The starting design is an antibody Fv modelled against a head decoration protein from Enterobacterales.

Target sequence: MSEEVLTYFQPLGDSDPVYTARGAADLSAATPALTPLMLNETGKLVAWDGTKAGTAVGLLALSVADSATQVTYFKSGSWRLEDIQWPHGVSDEHLKRNAFVGTALSVV

Starting design: VH: QVQLQESGPGLVKPSQTLSLTCSFSGFSLSTIGIGVGWIRQPSGKGLEWLAHIYSNDVKAYNPSLKSRLTISKDTSKNQVSLKITSVTAADTAVYFCARSFQYSSQFGSWGQGTLVTVSS VL: DIQMTQSTSSLSASVGDRVTITCRASQSVKGFLNWYQQKPGKAVKLLIYWASTLQSGVPSRFSGSGSGTDYTLTISSLQQEDFATYFCQQSKDDPPTFGQGTKLEIK

The predicted pose of the binder on its target:
């Protein structure tokens, strides 16, 4: 299993821990880990559409090979821009860096 | 159950615009993250990606061909169209459309292809 | 652009043979590597995605492996219907790019 949850206790001033959650999803295609997620109109997790800053809510924790109605996702942590699986055709760096504004996720 | 079918003119004269249509069933471009891409193959040669269009109307083009390509969709008709302007003999190829997903450019379902010949 | 190279353009093999087809990327594609089968007059078929994940409906005699820049497709026991051309394709970066293909001919 490629999923990793990294949690630190802060006696040494370490970075924020990475937390995961499970959520209802409506993924209909193979989706790699570290794909940004958003909520659709029925409140289910889908791949982030890449059109509006501040609308991504998590990162897919485990790749989905076909489809999924439930997923594990990261809800916190600092994630490098180059490691996130951004939607193809979306090149605006400011949109990507601000995708998660308002959440506990940071793009670095 | 996913099916895609290309249609095109068969024969096009140099300098004209090549228009292709992909008609599909078993999925919808209203589904978030789903797209249709175009790939071509000249005779005896490899595959070359041309363009994608996704459900959110984001478009991507092969950089070497971008100035000549226009992709569009009609979601209600389950169709995607590609236009290639100013064609030459180098554009002679079999043209495929394929279903794709915006987060991985794998092509899970393909049409059977349509041959387009550019000749005087 | 990431170039994909299949160093072997043609292979001959017999039914029952184990066949390995290789693919090299010009830079790491981090496992975002797909394999396709093409037969004349037929739609191209996805076999393997993400280097080693078998597409639904593909026989288990097909397998993929590799990481970084070096990837392989293996057919463990070649069948008559496996006569085809095989392409690798990277899906790490735009534009998606394909290897030039390896034609598998049956002796």
């Amino acid at each position: 299993m490629s999923e990793e949850v990294l949690t630190y206790f802060q006696p040494l001033g370490d970075s924020d821990p990475v937390y995961t959650a499970r959520g209802a999803a409506d993924l209909s295609a193979a989706t790699p880990a570290l794909t940004p997620l958003m909520l659709n109109e029925t409140g289910k997790l889908v791949a982030w559409d890449g059109t509006k800053a501040g609308t991504a809510v998590g990162l897919l924790a485990l790749s989905v090979a076909d489809s999924a109605t439930q997923v594990t996702y990261f809800k916190s942590g600092s994630w490098r821009l180059e490691d996130i699986q951004w939607p193809h055709g979306v090149s605006d760096e400011h949109l990507k860096r601000n995708a998660f504004v308002g959440t506990a996720l940071s793009v670095v | 159950q996913v099916q895609l079918q290309e249609s095109g003119p068969g024969l096009v004269k140099p300098s004209q615009t090549l228009s292709l249509t992909c008609s599909f069933s078993g999925f919808s471009l209203s589904t978030i993250g789903i797209g249709v891409g175009w790939i071509r193959q000249p005779s005896g040669k490899g595959l070359e990606w041309l363009a994608h269009i996704y459900s959110n109307d984001v478009k991507a083009y092969n950089p070497s061909l971008k100035s000549r390509l226009t992709i569009s969709k009609d979601t209600s008709k389950n169709q995607v169209s590609l236009k290639i302007t100013s064609v030459t003999a180098a554009d002679t190829a079999v043209y495929f459309c394929a279903r794709s997903f915006q987060y991985s450019s794998q092509f899970g379902s393909w049409g059977q292809g349509t041959l387009v010949t550019v000749s005087s | 652009d990431i170039q994909m190279t299949q160093s072997t353009s043609s292979l001959s093999a017999s039914v029952g043979d184990r066949v390995t087809i290789t693919c090299r990327a010009s830079q790491s594609v981090k496992g975002f590597l797909n394999w396709y089968q093409q037969k004349p007059g037929k739609a191209v078929k996805l076999l393997i995605y993400w280097a080693s994940t078998l597409q639904s409906g593909v026989p288990s005699r097909f397998s993929g492996s590799g990481s970084g820049t070096d990837y392989t497709l293996t057919i463990s026991s070649l069948q008559q219907e496996d006569f085809a051309t095989y392409f690798c394709q990277q899906s790490k970066d735009d534009p998606p790019t394909f290897g030039q293909g390896t034609k598998l001919e049956i002796k």

With each chain numbered sequentially, heavy Gln102 and Tyr103 in CDR-H3 lie along target Trp86 to His88, while heavy Tyr54 and light Asp94 also meet that histidine. Light Tyr49 and Trp50 cover the target loops around Pro32 and Ala65. All structures and binding effects here are computed rather than measured, and may be mistaken.

## Heavy S105N

Heavy Ser105 in CDR-H3 only grazes target His88. What does S105N do?

Predicted binding is stronger. Asn105 rests against His88, probably because its longer side chain closes a gap that serine leaves. This variant becomes the working design.

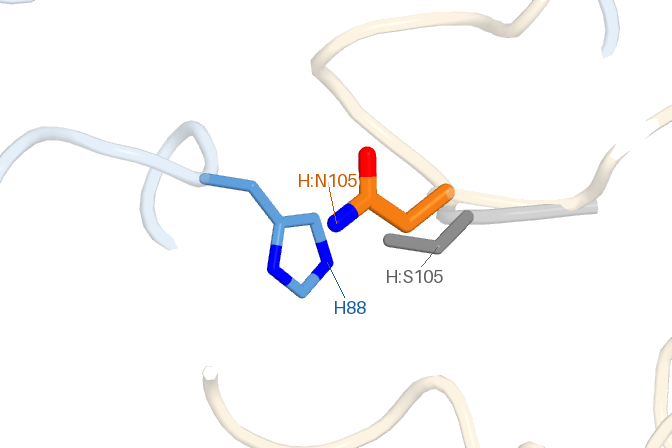
Heavy S105N beside target His88, with the old side chain gray, the new one orange and the target blue. Dashes in these pictures mark polar contacts in a single prediction; some don't hold up in repeat predictions, and the text doesn't count them.

## Heavy Y103R/light K92D

Heavy Tyr103 lies against target Thr35 and Ala47, and light Lys92 in CDR-L3 brushes target His88. How do arginine and aspartate fare in their places?

The result is a large predicted loss. Arg103 keeps both contacts, reaches target Pro87 and hydrogen-bonds to the Gln85 backbone, while Asp92 stays marginal. A flexible, charged chain may suit this largely nonpolar site poorly, though the two effects are not separated.

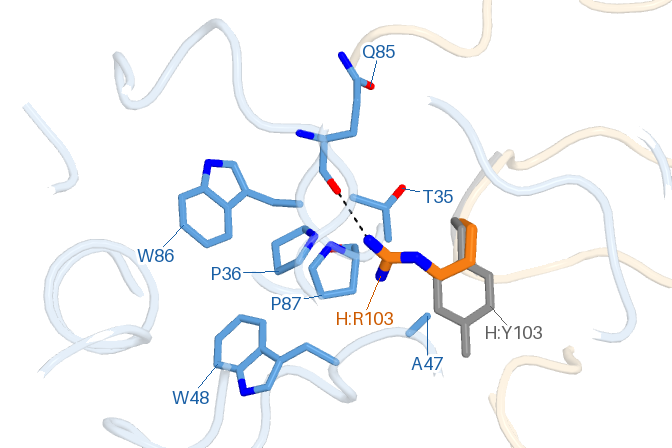
Heavy Y103R among target Thr35, Ala47, Gln85 and Pro87.

## Heavy Y103R/light K92G

What if arginine again replaces heavy Tyr103 on target Thr35 and Ala47, while light Lys92, near target His88, becomes glycine?

Computed binding goes down sharply. Arg103 touches target Ala47 and hydrogen-bonds to Thr31, and Gly92 makes no steady contact. Suspicion falls on the arginine common to both variants, although it is never tested alone.

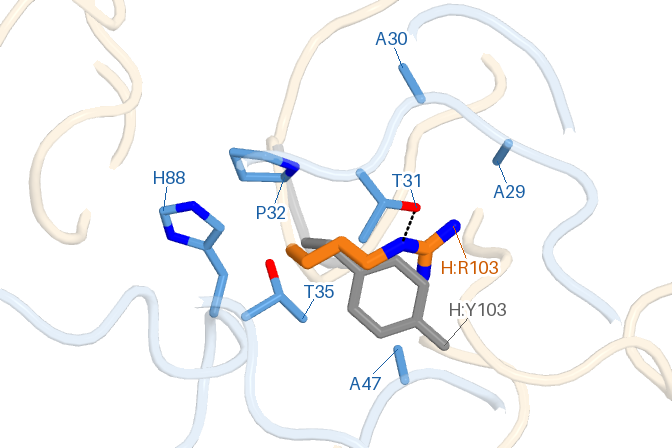
Heavy Y103R with target Thr31, Thr35 and Ala47.

## Light F32Y/D94G

Light Phe32 in CDR-L1 leans on target Pro32 and Gln85. Light Asp94 in CDR-L3 hydrogen-bonds to target His88 and the Gly89 backbone. What follows from F32Y/D94G?

This is a poorer predicted binder. Tyr32 retains Gln85, but Gly94 makes neither hydrogen bond, and light Ser91 loses its backbone bond to His88. New heavy-chain contacts with that histidine apparently fail to make up for the missing carboxylate.

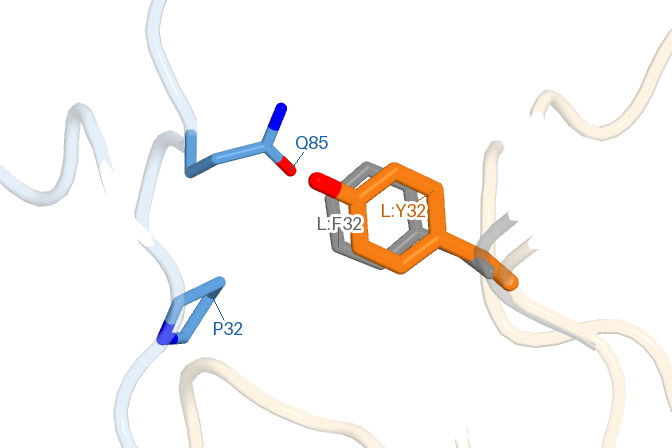
Light F32Y beside target Pro32 and Gln85.

## Heavy Y103W/light W50L

Heavy Tyr103 touches target Thr35 and Ala47, while light Trp50 in CDR-L2 spans target Ala30, Thr31, Pro32, Ser63 and Val64. What comes of enlarging one and shrinking the other?

Predicted binding is much weaker. Trp103 adds contacts with Thr31 and Pro32 and a hydrogen bond to the Ala30 backbone, but Leu50 holds only Pro32. The lost light-chain coverage could explain the result, leaving the effect of Trp103 unclear.

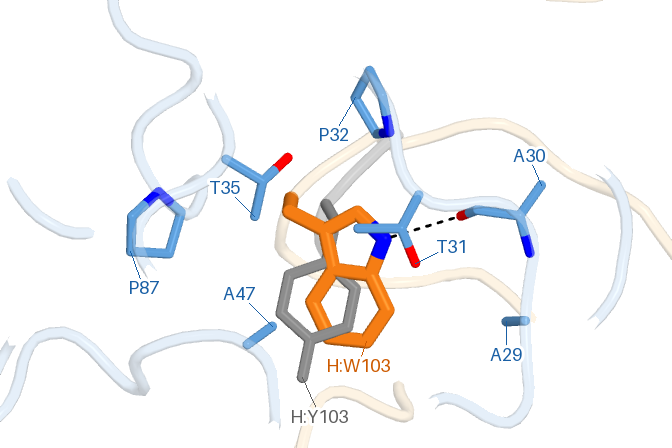
Heavy Y103W among target Ala30, Thr31, Pro32, Thr35 and Ala47.

## Light F32Y

Light Phe32 sits on target Pro32 and Gln85. What does F32Y do alone?

Predicted binding is essentially unchanged, and the working design keeps phenylalanine. Tyr32 only skims both residues, suggesting that these contacts matter little and that D94G drives the earlier paired loss.

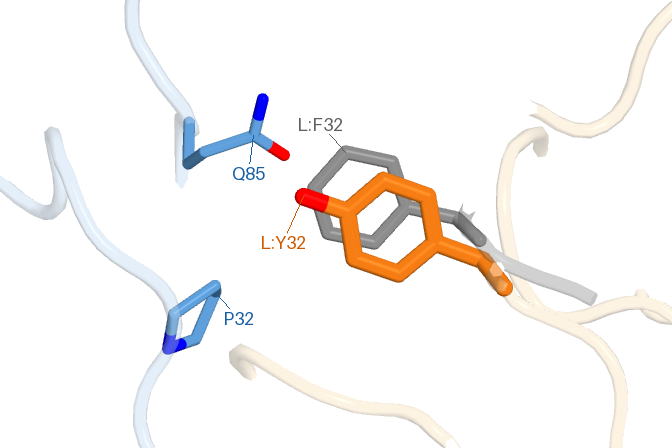
Light F32Y with target Pro32 and Gln85.

## Heavy F101Y/N105T

In CDR-H3, heavy Phe101 contacts target Ala29 and heavy Asn105 contacts target His88. How does F101Y/N105T compare?

Computed binding stays about level, and the pair is not kept. Tyr101 spreads over target Ala29 to Thr31 and hydrogen-bonds to Thr31, while Thr105 nearly lets go of His88. The effects may cancel, or both may be small.

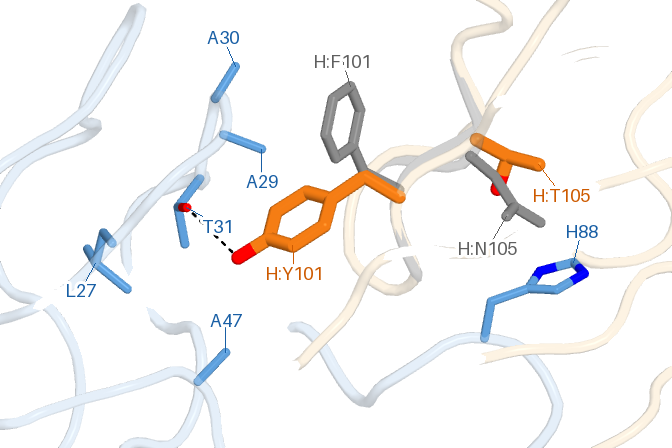
Heavy F101Y/N105T with target Ala29, Ala30, Thr31 and His88.

## Light W50L

Light Trp50 bridges the target's Ala30 to Pro32 stretch and its Ser63 and Val64. What happens with W50L by itself?

A large predicted loss follows. Leu50 scarcely reaches Pro32, and an added contact between light Tyr49 and target Ala65 does not compensate. The broad indole seems to cover two loops in a way leucine cannot.

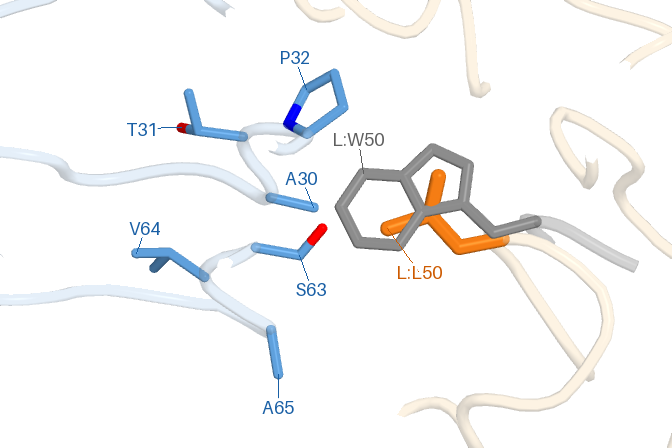
Light W50L facing target Ala30 to Pro32 and Ser63 to Ala65.

## Heavy G33N

Heavy Gly33 in CDR-H1 has no lasting contact with the target. What does an asparagine do here?

It brings a predicted gain and joins the working design. Asn33 hydrogen-bonds to the backbone of target Ala47, and light Trp50 picks up target Ala65. A small amide plausibly helps by reaching backbone that glycine leaves unused.

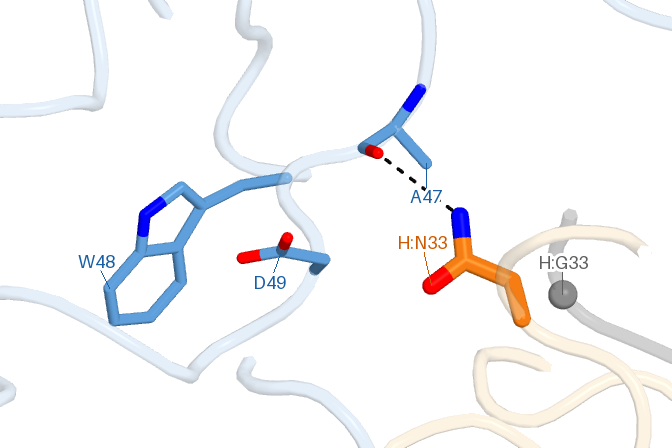
Heavy G33N beside target Ala47, Trp48 and Asp49.

## Light F32S/T53F

Light Phe32 meets target Pro32 and Gln85, and light Thr53 in CDR-L2 just reaches target Ala65. What is the effect of F32S/T53F?

There is no clear predicted change, so neither is retained. Ser32 leaves the interface as Phe53 settles on Ala65. One contact may replace the other, or neither may count for much.

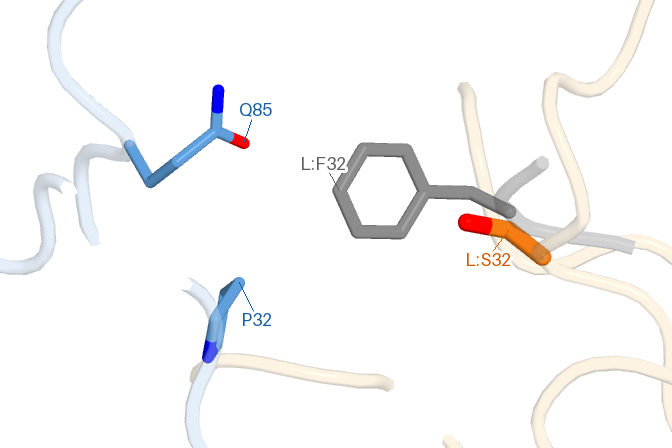
Light F32S near target Pro32 and Gln85.

## Heavy N33H/light Y49H

Heavy Asn33 bonds to the target's Ala47 backbone. Light Tyr49, a framework residue, touches target Ala30 and bonds to the Ala65 backbone. How does histidine serve at both?

Predicted binding is weaker. Both backbone bonds survive and His33 adds one to target Trp48, but His49 loses Ala30, and light Trp50 slips off target Ser63 and Val64. The lost packing may outweigh the extra bond, with neither substitution singled out.

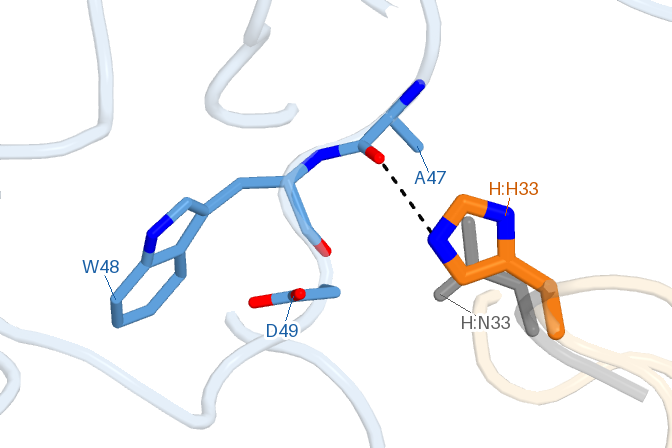
Heavy N33H with target Ala47, Trp48 and Asp49.

## Heavy S104G

Heavy Ser104 in CDR-H3 makes only glancing contact with target Ala30 and His88. Does S104G matter?

Computed binding goes down. Gly104 still brushes His88, while light Trp50 loses target Val64 and Ala65. The direct contacts explain little; glycine may loosen the loop.

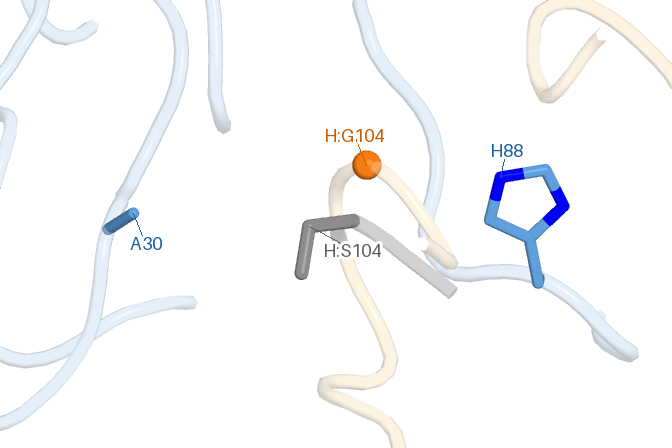
Heavy S104G near target Ala30 and His88.

## Heavy Y103V/light F32Q

Heavy Tyr103 now nestles among target Thr35, Ala47, Trp48 and Gln85 to Pro87, bonding to the Trp48 backbone. Light Phe32 touches target Pro32 and Gln85. What do valine and glutamine do in their places?

They make a poorer predicted binder. Gln32 hydrogen-bonds to Gln85, but Val103 only skims its surroundings, and heavy Asn33 loses its bond. Since light position 32 tolerates other changes, valine's short reach is the likelier cause.

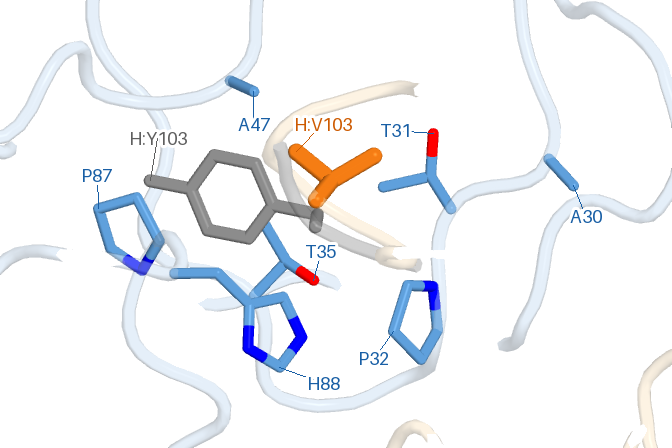
Heavy Y103V among target Thr35, Ala47, Pro87 and His88.

## Heavy A60V/Q106F

Heavy Ala60 in CDR-H2 makes no steady target contact, and heavy Gln106 in CDR-H3 grazes target Ala30. How does A60V/Q106F fare?

Computed binding goes up, and both enter the working design. Phe106 lies against Ala30 and Val60 just reaches target Gly89, although some contacts lapse, including heavy Asn33's hydrogen bond. Added nonpolar contact probably helps, but the credit belongs to the pair.

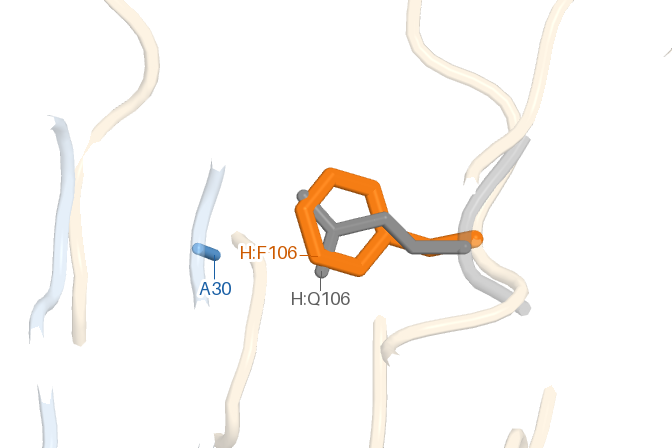
Heavy Q106F beside target Ala30.

## Heavy S104W/light D94T

Heavy Ser104 brushes target Ala30, while light Asp94 both presses against and hydrogen-bonds to target His88. What results from tryptophan and threonine here?

The predicted loss is large. Trp104 bonds to the Ala30 backbone, but heavy Phe106 loses that residue. Thr94 keeps a bond to His88 without the packing. Crowding in CDR-H3, removal of the negative charge, or both could be responsible.

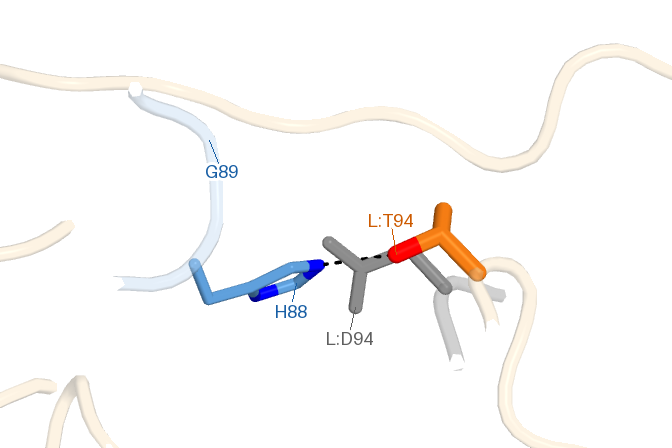
Light D94T with target His88 and Gly89.

## Light F32Y in a new background

Light Phe32 now rests only on target Pro32. What does F32Y do in this setting?

Predicted binding is about the same, and phenylalanine stays. Tyr32 makes the same contact, so its hydroxyl appears to add little.

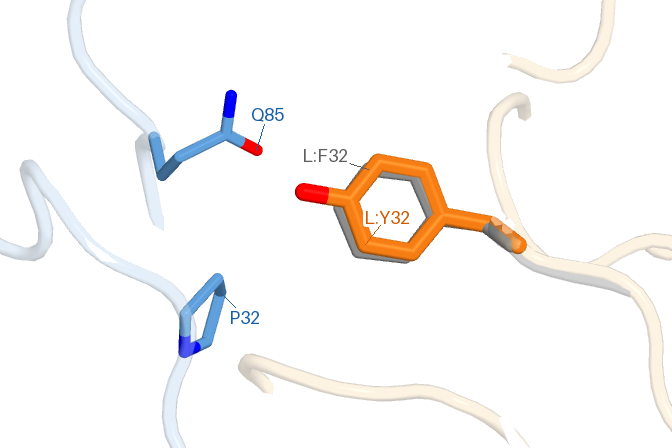
Light F32Y next to target Pro32 and Gln85.

## Heavy Y54P/light Y49I

Heavy Tyr54 in CDR-H2 lies against target His88, and light Tyr49 bonds to the target's Ala65 backbone. How do proline and isoleucine compare?

This variant is a much poorer predicted binder. Pro54 has no steady contact, and Ile49 only grazes target Ala30 and Ala65, with no hydroxyl to offer. Either lost interaction could matter, and proline may also distort its loop.

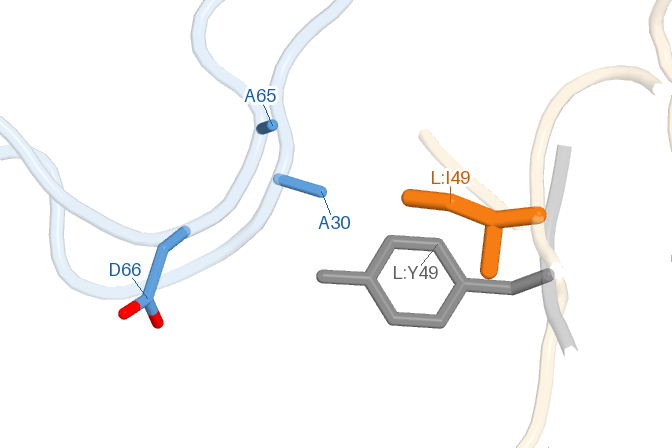
Light Y49I near target Ala30, Ala65 and Asp66.

## Heavy Y54K

What if heavy Tyr54, resting on target His88, alone becomes lysine?

Predicted binding is far weaker. Lys54 hardly reaches His88, and heavy Gln102 loses its packing and one hydrogen bond there. The tyrosine ring probably helps seat the histidine among its other partners.

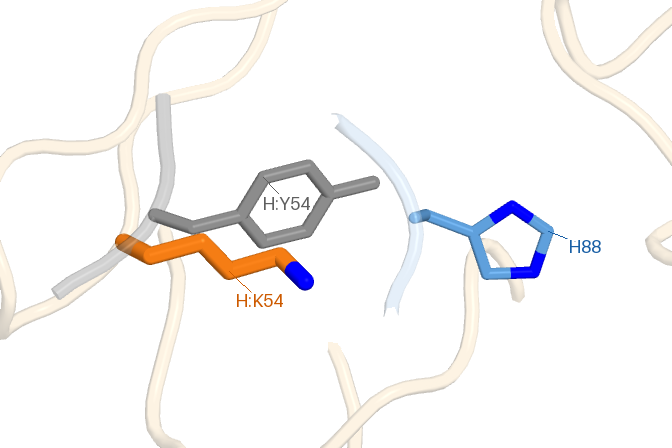
Heavy Y54K beside target His88.

## The resulting design

The best design carries heavy G33N/A60V/S105N/Q106F with an unchanged light chain. It is a far better predicted binder than the start, and its interface is modelled with confidence.

Final sequence: VH: QVQLQESGPGLVKPSQTLSLTCSFSGFSLSTINIGVGWIRQPSGKGLEWLAHIYSNDVKVYNPSLKSRLTISKDTSKNQVSLKITSVTAADTAVYFCARSFQYSNFFGSWGQGTLVTVSS VL: DIQMTQSTSSLSASVGDRVTITCRASQSVKGFLNWYQQKPGKAVKLLIYWASTLQSGVPSRFSGSGSGTDYTLTISSLQQEDFATYFCQQSKDDPPTFGQGTKLEIK

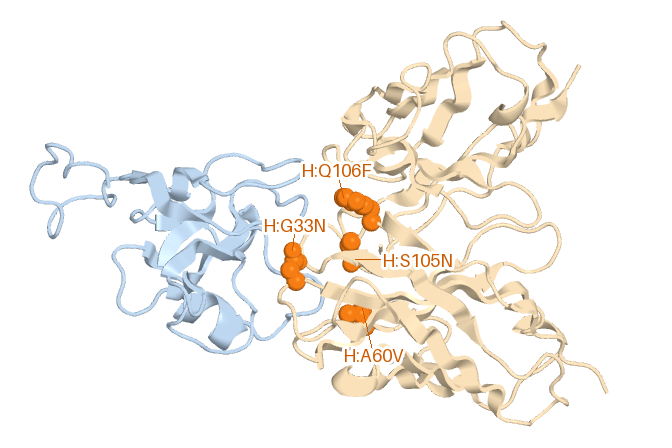
The whole final complex, with the target pale blue, the binder pale orange and side chains that differ from the start as orange spheres.

The predictions favor a binder that surrounds target His88, with an aromatic ring at heavy 54, hydrogen bonds from heavy Gln102 and light Asp94, and asparagine over serine at heavy 105. They also favor broad rings on the neighboring surface: light Trp50 over target Ala30 to Pro32 and, judging from paired substitutions, heavy Tyr103 between target Ala47 and Pro87 and light Tyr49 by the target's Ala65 backbone.

Around this core, the preference is for asparagine over glycine at heavy 33, serine at heavy 104, and the nonpolar pair of heavy Val60 and Phe106. Light position 32 appears permissive. The changes to avoid are trading the core rings for short or charged side chains, removing the aspartate beside target His88, and placing glycine, or possibly a bulky ring, at heavy 104. An extra hydrogen bond does not rescue predicted binding in the variants that give up core packing.